# A nanobody against a Mesorhizobium ATP-binding cassette protein

The target was an ATP-binding cassette domain-containing protein from an unclassified Mesorhizobium.

Target sequence: MVGRDIADLFKRESRPSGENLLEIKGLTTERITGIDLSVRKGEVLGIAGLMGAGRSELAKAIVGYDRRLGGTVSMNGIPVPPDSPHAAIVAGIGFAPEDRKHEALLMFRSILDNAALCVADRTSSFGLFSRRKALDVVSPLAAKMAIKAPDLDVPVAKLSGGNQQKVVLARWLARQPMLLILDEPTRGIDIGAKADIYRLIEELAAGGIGLILISSEMPELIGLADRVLVMAEGRITAELNRPHIDETSILRHAMPRAALQREGLAP

Starting nanobody, numbered sequentially along its chain: EVQLVESGGGLVQAGGSLGLSCSASGLVSFILIMGWYRQAPGKQREFVARIYLFGNTDYADTVKGRFTISRDNAKNTVYLQMNSLKPEDTAVYYCSSKELLTPPYWGQGTLVTVSS

In silico complex, binder last:
Amino acid sequence: MVGRDIADLFKRESRPSGENLLEIKGLTTERITGIDLSVRKGEVLGIAGLMGAGRSELAKAIVGYDRRLGGTVSMNGIPVPPDSPHAAIVAGIGFAPEDRKHEALLMFRSILDNAALCVADRTSSFGLFSRRKALDVVSPLAAKMAIKAPDLDVPVAKLSGGNQQKVVLARWLARQPMLLILDEPTRGIDIGAKADIYRLIEELAAGGIGLILISSEMPELIGLADRVLVMAEGRITAELNRPHIDETSILRHAMPRAALQREGLAP
Amino acid sequence: EVQLVESGGGLVQAGGSLGLSCSASGLVSFILIMGWYRQAPGKQREFVARIYLFGNTDYADTVKGRFTISRDNAKNTVYLQMNSLKPEDTAVYYCSSKELLTPPYWGQGTLVTVSS
């Protein structure tokens, strides 16, 4: 009886219309050009585009893995220095890359070791790793995320893809990021585990965390994003807002200019 | 597994001020939202204020400008400073917290009585 009115506390439509969190002006690398975008606190910004559009390159440019040739990235009005993944972490940016096995996880190491990576400064004593401190931080998150393993000492290589993704996410959540960038977060994950990730995205956004969601699955973008930016050929070609986030609009702006001209859809 | 403990309730004269606090303890992981609700006798529970992890706030129209919510993330504690209190603010005030992937937790409530 009481719980029904309380559910309004966590509805997506009661999400804060927050101030700007991430501001990007003119961001340019070898693969992307002149990117302008912003993300508000509690906003899910979807990034759409065909293969080769520059979506993963945008994520890597924001988090300092790719060399910034121009433009600025700011978090809460404070510039994030270029070319430094550490600076992005300090600014409160977390990143779950598309290829978790080769870009995120230490496959031979335990769940605990992997999940504690981003809070090593909080889980060490006199420069030495403390298992107890790592357990205190990681165990509540692993339990709440229902990571299915006998214990946290299990190597991540033995986990399902869905549980491996939860470990990547737990790593960043342990640091309580202000912004989380998710590059194809459900790729290679079964339908049941996808639902867990969708619920996580919605709850993080409802809690005021900004998200960038890169996905090639149209239903995910349409269902989860508050706005969608469409990329083609390393540039943003459109911004779509609700209720106009739909497959036709996304595809129109995702097609390369040459392909549009062959089909008679652009001048 | 998570327990919310309120303090600060009591009797105050109209026009006065009162500060409430609520601390979360137990198996706490990642508290996204903390907030306050209230319930007057014979009425439904109503939203008062909420505060998000990074400081954004929402207030009910009936308390805007008079109440201020704040939180101390290191202590997992939320505060409600209530100024310019009116008799219609008399209610049991409940603390609430929402962690990631769990139903919300609720405190036992603390009575605030505003006398005319």
């Amino acid at each position: 009886m009481v719980g029904r009115d309380i559910a309004d506390l966590f509805k997506r439509e009661s999400r804060p219309s927050g101030e700007n969190l991430l501001e990007i002006k003119g961001l340019t690398t070898e693969r992307i050009t002149g990117i302008d975008l912003s993300v508000r606190k509690g906003e899910v910004l979807g990034i759409a585009g065909l293969m080769g559009a520059g979506r993963s390159e945008l994520a890597k440019a924001i988090v300092g893995y790719d060399r910034r040739l121009g433009g600025t990235v700011s978090m809460n009005g404070i510039p994030v220095p270029p070319d430094s993944p550490h600076a992005a972490i300090v600014a409160g940016i977390g990143f779950a890359p598309e290829d978790r096995k080769h870009e995120a996880l230490l496959m031979f190491r335990s769940i605990l070791d992997n999940a504690a990576l981003c809070v090593a400064d909080r889980t060490s004593s006199f420069g030495l790793f403390s298992r107890r401190k790592a357990l205190d931080v990681v165990s509540p998150l692993a339990a709440k995320m229902a990571i299915k393993a006998p214990d946290l000492d299990v190597p991540v290589a033995k986990l399902s893809g869905g549980n491996q993704q939860k470990v990547v996410l737990a790593r960043w959540l342990a640091r309580q990021p202000m912004l989380l960038i998710l590059d194809e977060p459900t790729r290679g994950i079964d339908i049941g585990a996808k639902a867990d990730i969708y619920r996580l995205i919605e709850e993080l956004a409802a809690g005021g965390i900004g998200l960038i969601l890169i996905s090639s699955e149209m239903p995910e973008l349409i269902g989860l994003a508050d706005r969608v930016l469409v990329m083609a050929e390393g540039r943003i070609t459109a911004e779509l807002n609700r209720p106009h986030i739909d497959e036709t609009s996304i595809l129109r702006h995702a097609m390369p200019r040459a392909a549009l001209q062959r089909e008679g859809l652009a001048p | 597994e998570v327990q919310l403990v309120e303090s600060g309730g009591g009797l105050v004269q109209a026009g006065g001020s009162l500060g409430l606090s609520c601390s979360a303890s137990g198996l706490v992981s990642f508290i996204l939202i903390m907030g306050w609700y209230r319930q007057a006798p014979g009425k439904q529970r109503e939203f008062v204020a909420r505060i998000y992890l990074f400081g954004n706030t929402d207030y009910a129209d009936t308390v805007k400008g008079r109440f201020t919510i704040s939180r101390d993330n290191a202590k997992n504690t939320v505060y409600l400073q209530m100024n310019s209190l009116k008799p219609e603010d008399t209610a049991v005030y409940y603390c609430s917290s929402k962690e990631l992937l769990t139903p919300p937790y609720w405190g036992q409530g603390t009575l605030v009585t505003v006398s005319s």

All structures and binding outcomes described here were computed, and none was measured.

## CDR3 and the target's helices

The first variant carried L100→Y + T102→M. Binder L100 had rested on target L200 and L204, and binder T102 on target K144. The result was a large predicted loss against the starting design. The model could not place the variant reliably, leaving it unclear which substitution was responsible.

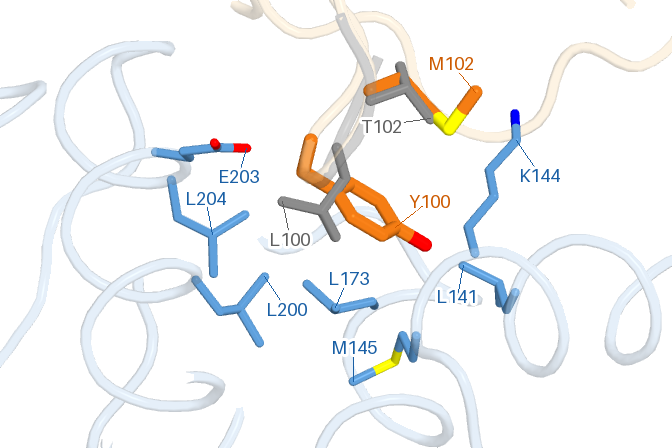
L100→Y + T102→M near target K144, L200 and L204, with old side chains gray, new ones orange and target residues blue. The close-ups each come from a single predicted structure, whose polar contacts are dashed; some don't hold up in repeat predictions, and the text doesn't count them.

In R50→V + L101→K, the binder's arginine had no steady partner, whereas its leucine touched target K144, M145, R199 and L200 and made a backbone hydrogen bond to E203. A large predicted loss followed, with no dependable pose. Lysine may have been unwelcome near the target's positive K144 and R199, although R50 could also have mattered.

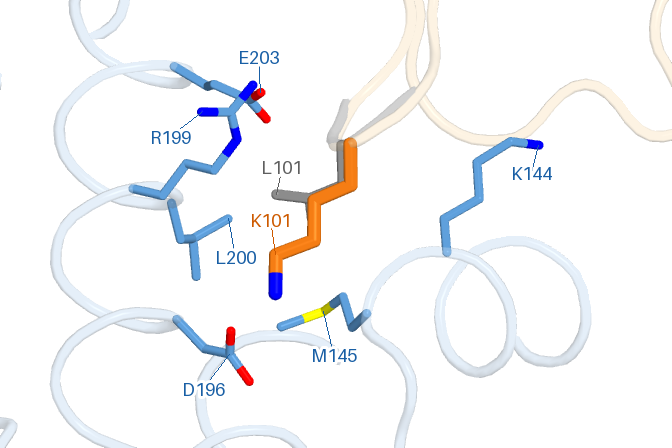
L101→K near target K144, M145, R199 and L200.

## CDR1 and its CDR3 neighbours

L32→F + R50→H altered a binder leucine lying against target E203 and G207, along with the same unengaged arginine. The predicted loss was large, and the binding position uncertain. A residue pressed against glycine sits close to the backbone, so a rigid ring may have lacked room, but the two substitutions were not separated.

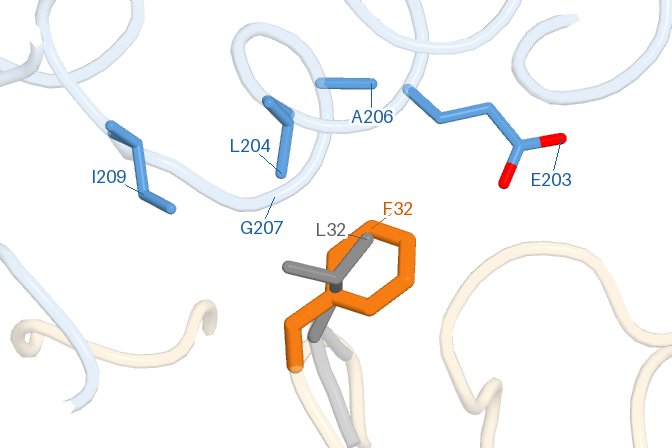
L32→F near target E203, L204 and G207.

V28→T + L101→I replaced binder V28, which only grazed target P140, and the leucine seated among target K144, M145, R199 and L200. This pair brought a large predicted loss and no credible complex. Isoleucine is as hydrophobic as leucine but branches nearer the backbone, so shape may have mattered, if the threonine was not the cause.

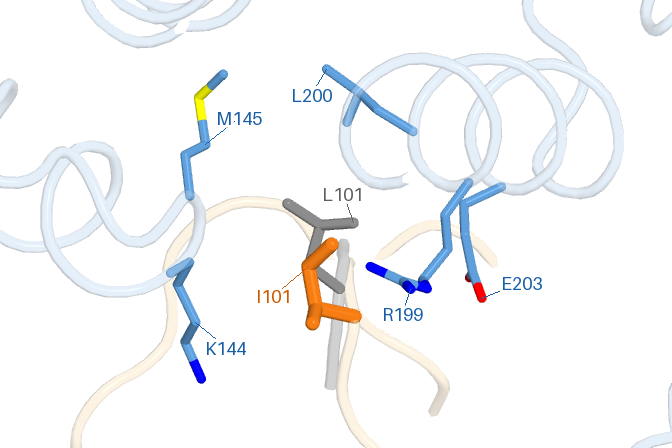
L101→I near target M145, R199 and L200.

F30→D, made alone, exchanged a binder ring that contacted target L173, Q176, L204 and I209. The variant suffered a large predicted loss and could not be positioned with confidence. Aspartate probably gave up the ring's packing while bringing a charge to a mostly hydrophobic patch.

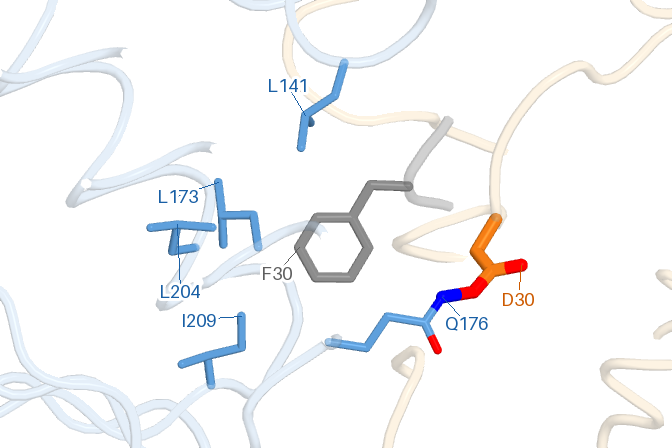
F30→D near target L173, Q176, L204 and I209.

## CDR2 and the contacts around target E203

Before N56→R + K98→D, binder N56 brushed target P16, G18 and K41, and binder K98 formed a salt bridge with target E203. Together the substitutions gave a large predicted loss, without a reliable pose. Either could have introduced repulsion, with aspartate facing target E203 or arginine approaching target K41.

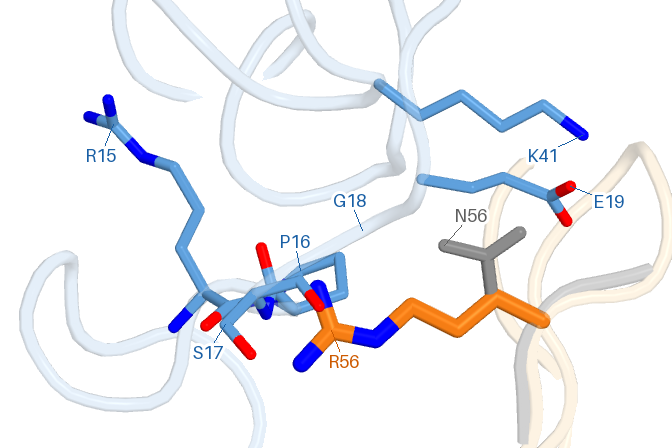
N56→R, laid onto the earlier design's pose, near target P16, G18 and K41.

Y52→L + L101→D changed the binder tyrosine touching target P16 and G207, and the leucine beside target M145 and L200. The outcome was a large predicted loss, with the placement unresolved. Both lysine and aspartate at 101 had now accompanied losses, suggesting a need for hydrophobic packing more than for either charge.

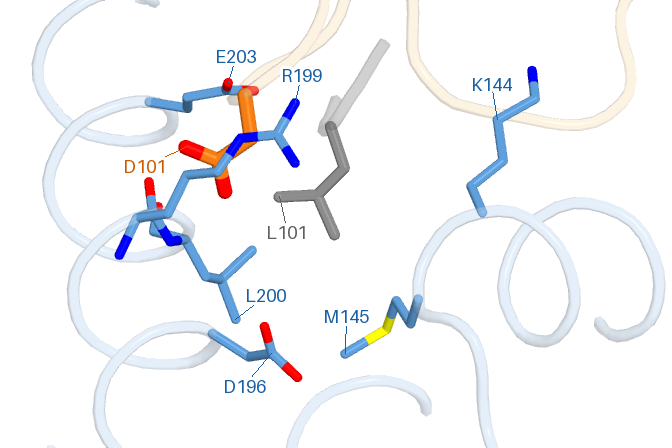
L101→D, laid onto the earlier design's pose, near target M145, R199 and L200.

L53→F enlarged a binder side chain that only skimmed target Q176 and G207. It yielded a predicted gain and became the best design so far. The ring settled against Q176, and binder L100 picked up a contact with target L173. The larger, flatter side chain probably filled space that leucine had left open.

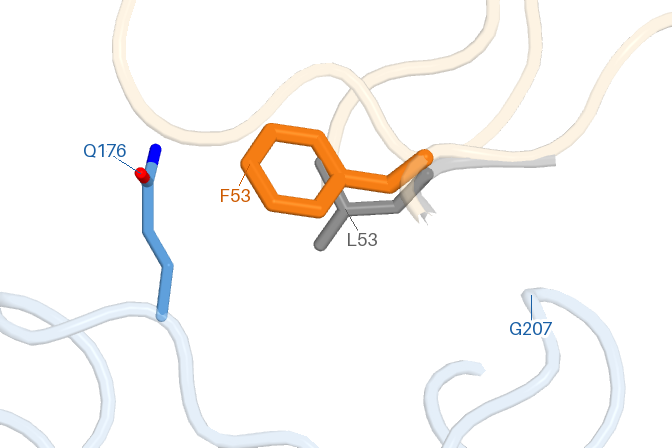
L53→F near target Q176 and G207.

## The rim of the interface

N56→D was made on the F53 design, in which binder N56 leaned on target P16. It produced a predicted loss, even though the aspartate formed a salt bridge with target K41. The contact with P16 was gone, and the ion pair may not have repaid the cost of stripping water from its charges.

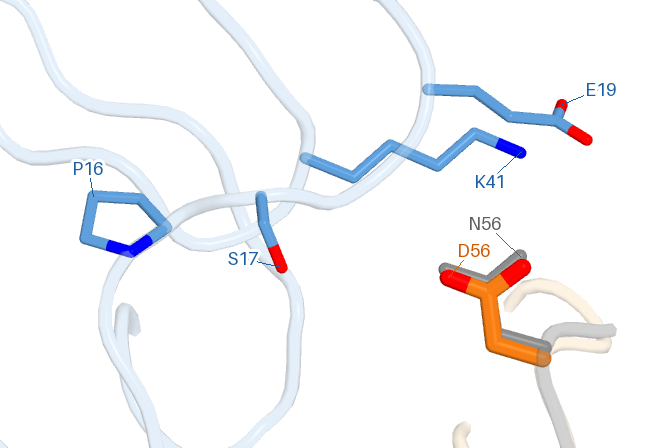
N56→D near target P16 and K41.

T102→E + P104→V involved binder residues resting on target K144 and F10, respectively. The prediction was essentially unchanged, and the F53 design was retained. Glutamate touched K144 without forming a salt bridge, valine merely grazed target I6 and L9, and binder S29 lost its contact with target P140. These positions seemed tolerant, although opposing effects could have cancelled.

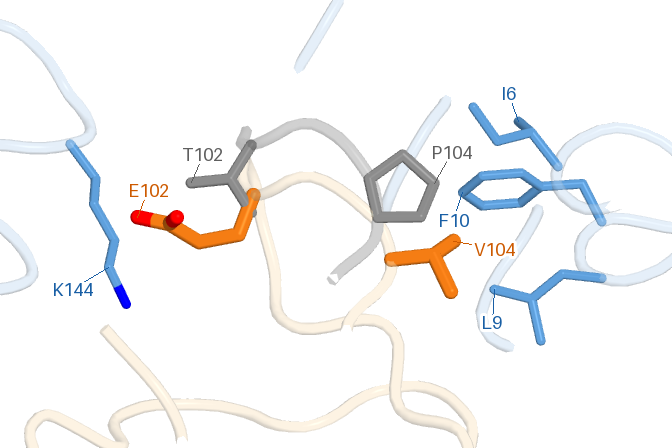
T102→E + P104→V near target I6, L9, F10 and K144.

## Leucines against the target's helical face

R50→W + L101→R replaced binder R50, now faintly touching target S14, and binder L101, which lay on target M145, R199 and L200. A large predicted loss resulted, and no trustworthy pose emerged. Arginine may have fitted the leucine's site poorly and repelled target R199, though the bulky tryptophan was also a suspect.

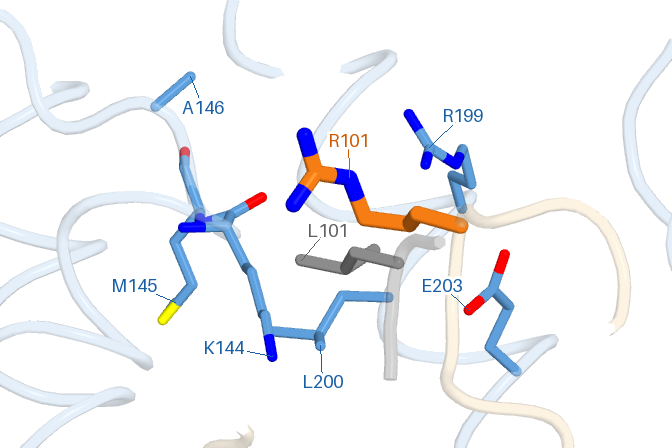
L101→R, laid onto the earlier design's pose, near target M145, R199 and L200.

In L32→M + D58→Q, the binder's leucine had contacted target G207 and I209, while its aspartate had scarcely reached target S14. The variant showed a large predicted loss. Methionine kept G207 but traded I209 for L204, glutamine brushed target P16, and binder F54 also lost I209. Poorer packing around I209 may have contributed, but these modest shifts did not explain the size of the loss.

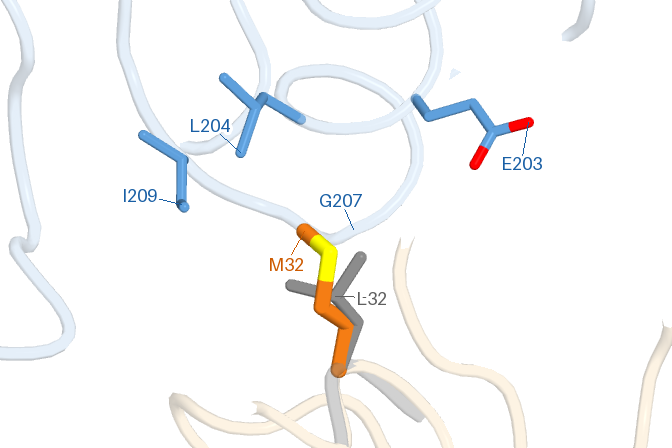
L32→M near target L204, G207 and I209.

## CDR2 near target G207 and CDR3 near target K144

Y52→L was next made alone. The binder's tyrosine had touched target P16 and G207 and hydrogen-bonded to the backbone of S14. There was no clear predicted gain or loss, so the F53 design stayed. Leucine kept only the G207 contact, implying that the others were dispensable. It also pointed to L101→D as the likelier cause of the earlier paired loss.

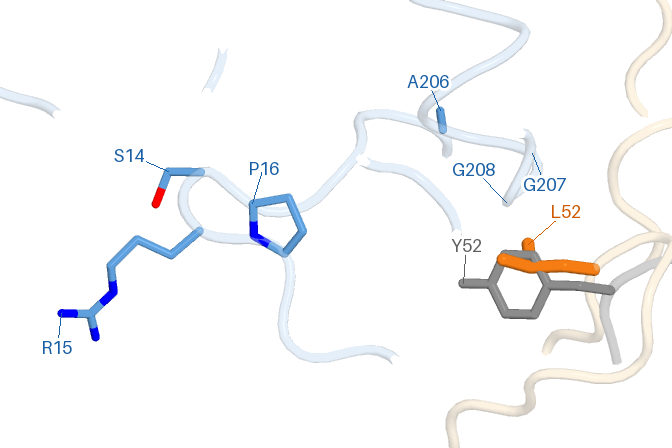
Y52→L near target S14, P16 and G207.

F54→N + L100→Y replaced a binder ring on target P177, M178 and I209 and a leucine on target L173, L200, E203 and L204. A predicted gain made this the best design so far. Asparagine touched target K41 and M178 and hydrogen-bonded to the backbone of G208. Tyrosine lay against target K144, M145, L173 and L200, and binder F53 also reached target M178.

A small amide plausibly suited the loop backbone, and a broad ring the helical surface, but neither could be credited alone. L100→Y had also been in the first variant, so that loss probably reflected T102→M or the different sequence around it.

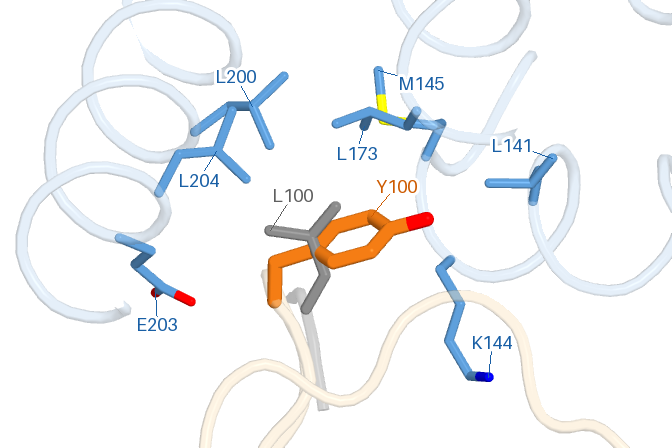
L100→Y near target K144, M145, L173 and L200.

Y52→D + T102→D was built on that design, where binder Y52 touched only target G207 and binder T102 touched target K144. The pair delivered a predicted gain and was carried forward. D52 lay against target G207 and G208, and D102 formed a salt bridge with K144. Binder F53, N54 and N56 gained hydrogen bonds to the backbones of target G207, M178 and K41, respectively. Meanwhile, binder L27 lost its contacts with target P140 and K144, and Y100 left target M145.

The shorter residue at 52 may have let CDR2 settle closer, and D102 made an ion pair that glutamate had not. Their separate contributions remained unknown.

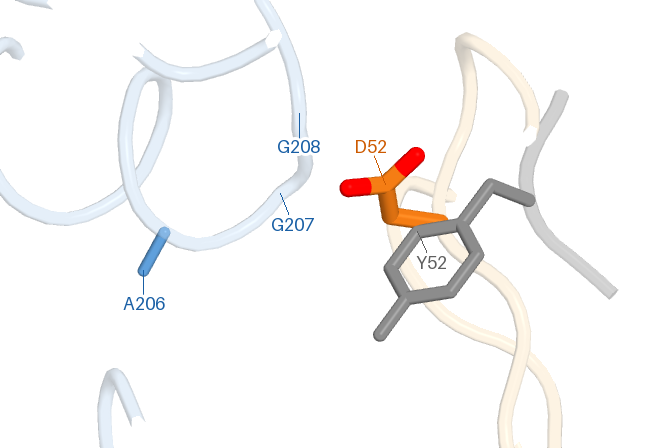
Y52→D near target A206, G207 and G208.

## What the target asks of a binder

The best design overall carried Y52→D + L53→F + F54→N + L100→Y + T102→D. It represented a large predicted gain over the start, with a confidently modelled interface.

Final nanobody: EVQLVESGGGLVQAGGSLGLSCSASGLVSFILIMGWYRQAPGKQREFVARIDFNGNTDYADTVKGRFTISRDNAKNTVYLQMNSLKPEDTAVYYCSSKEYLDPPYWGQGTLVTVSS

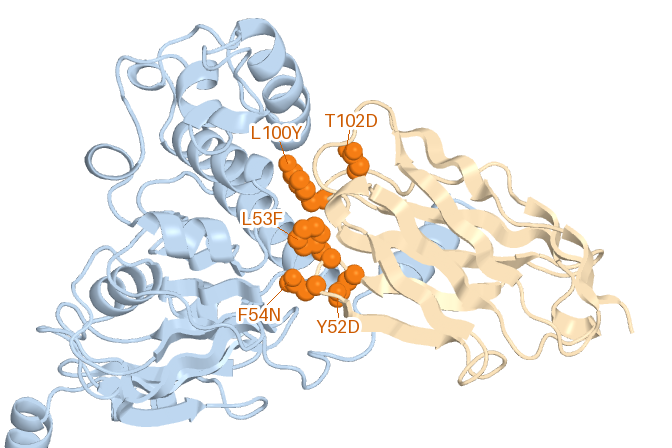
The final complex, with the target pale blue, the binder pale orange and side chains that differ from the start as orange spheres.

The predictions favored a hydrophobic centre: binder F30 on target L173 and I209, L32 against G207, Y100 on L173 and L200, and L101 on M145 and L200. Around it, they favored binder K98 paired with target E203, and acidic E99 and D102 paired with target K144. In CDR2, they favored a ring at 53 against target Q176, with small polar residues at 52, 54 and 56 that let the loop hydrogen-bond to the target's backbone.

They argued against aspartate at binder positions 30 and 56, even where it made a salt bridge. Replacing binder L32, R50, K98 or L101 always accompanied a large predicted loss. Those substitutions were only tested in pairs, so the predictions favored keeping all four residues without showing that each was essential.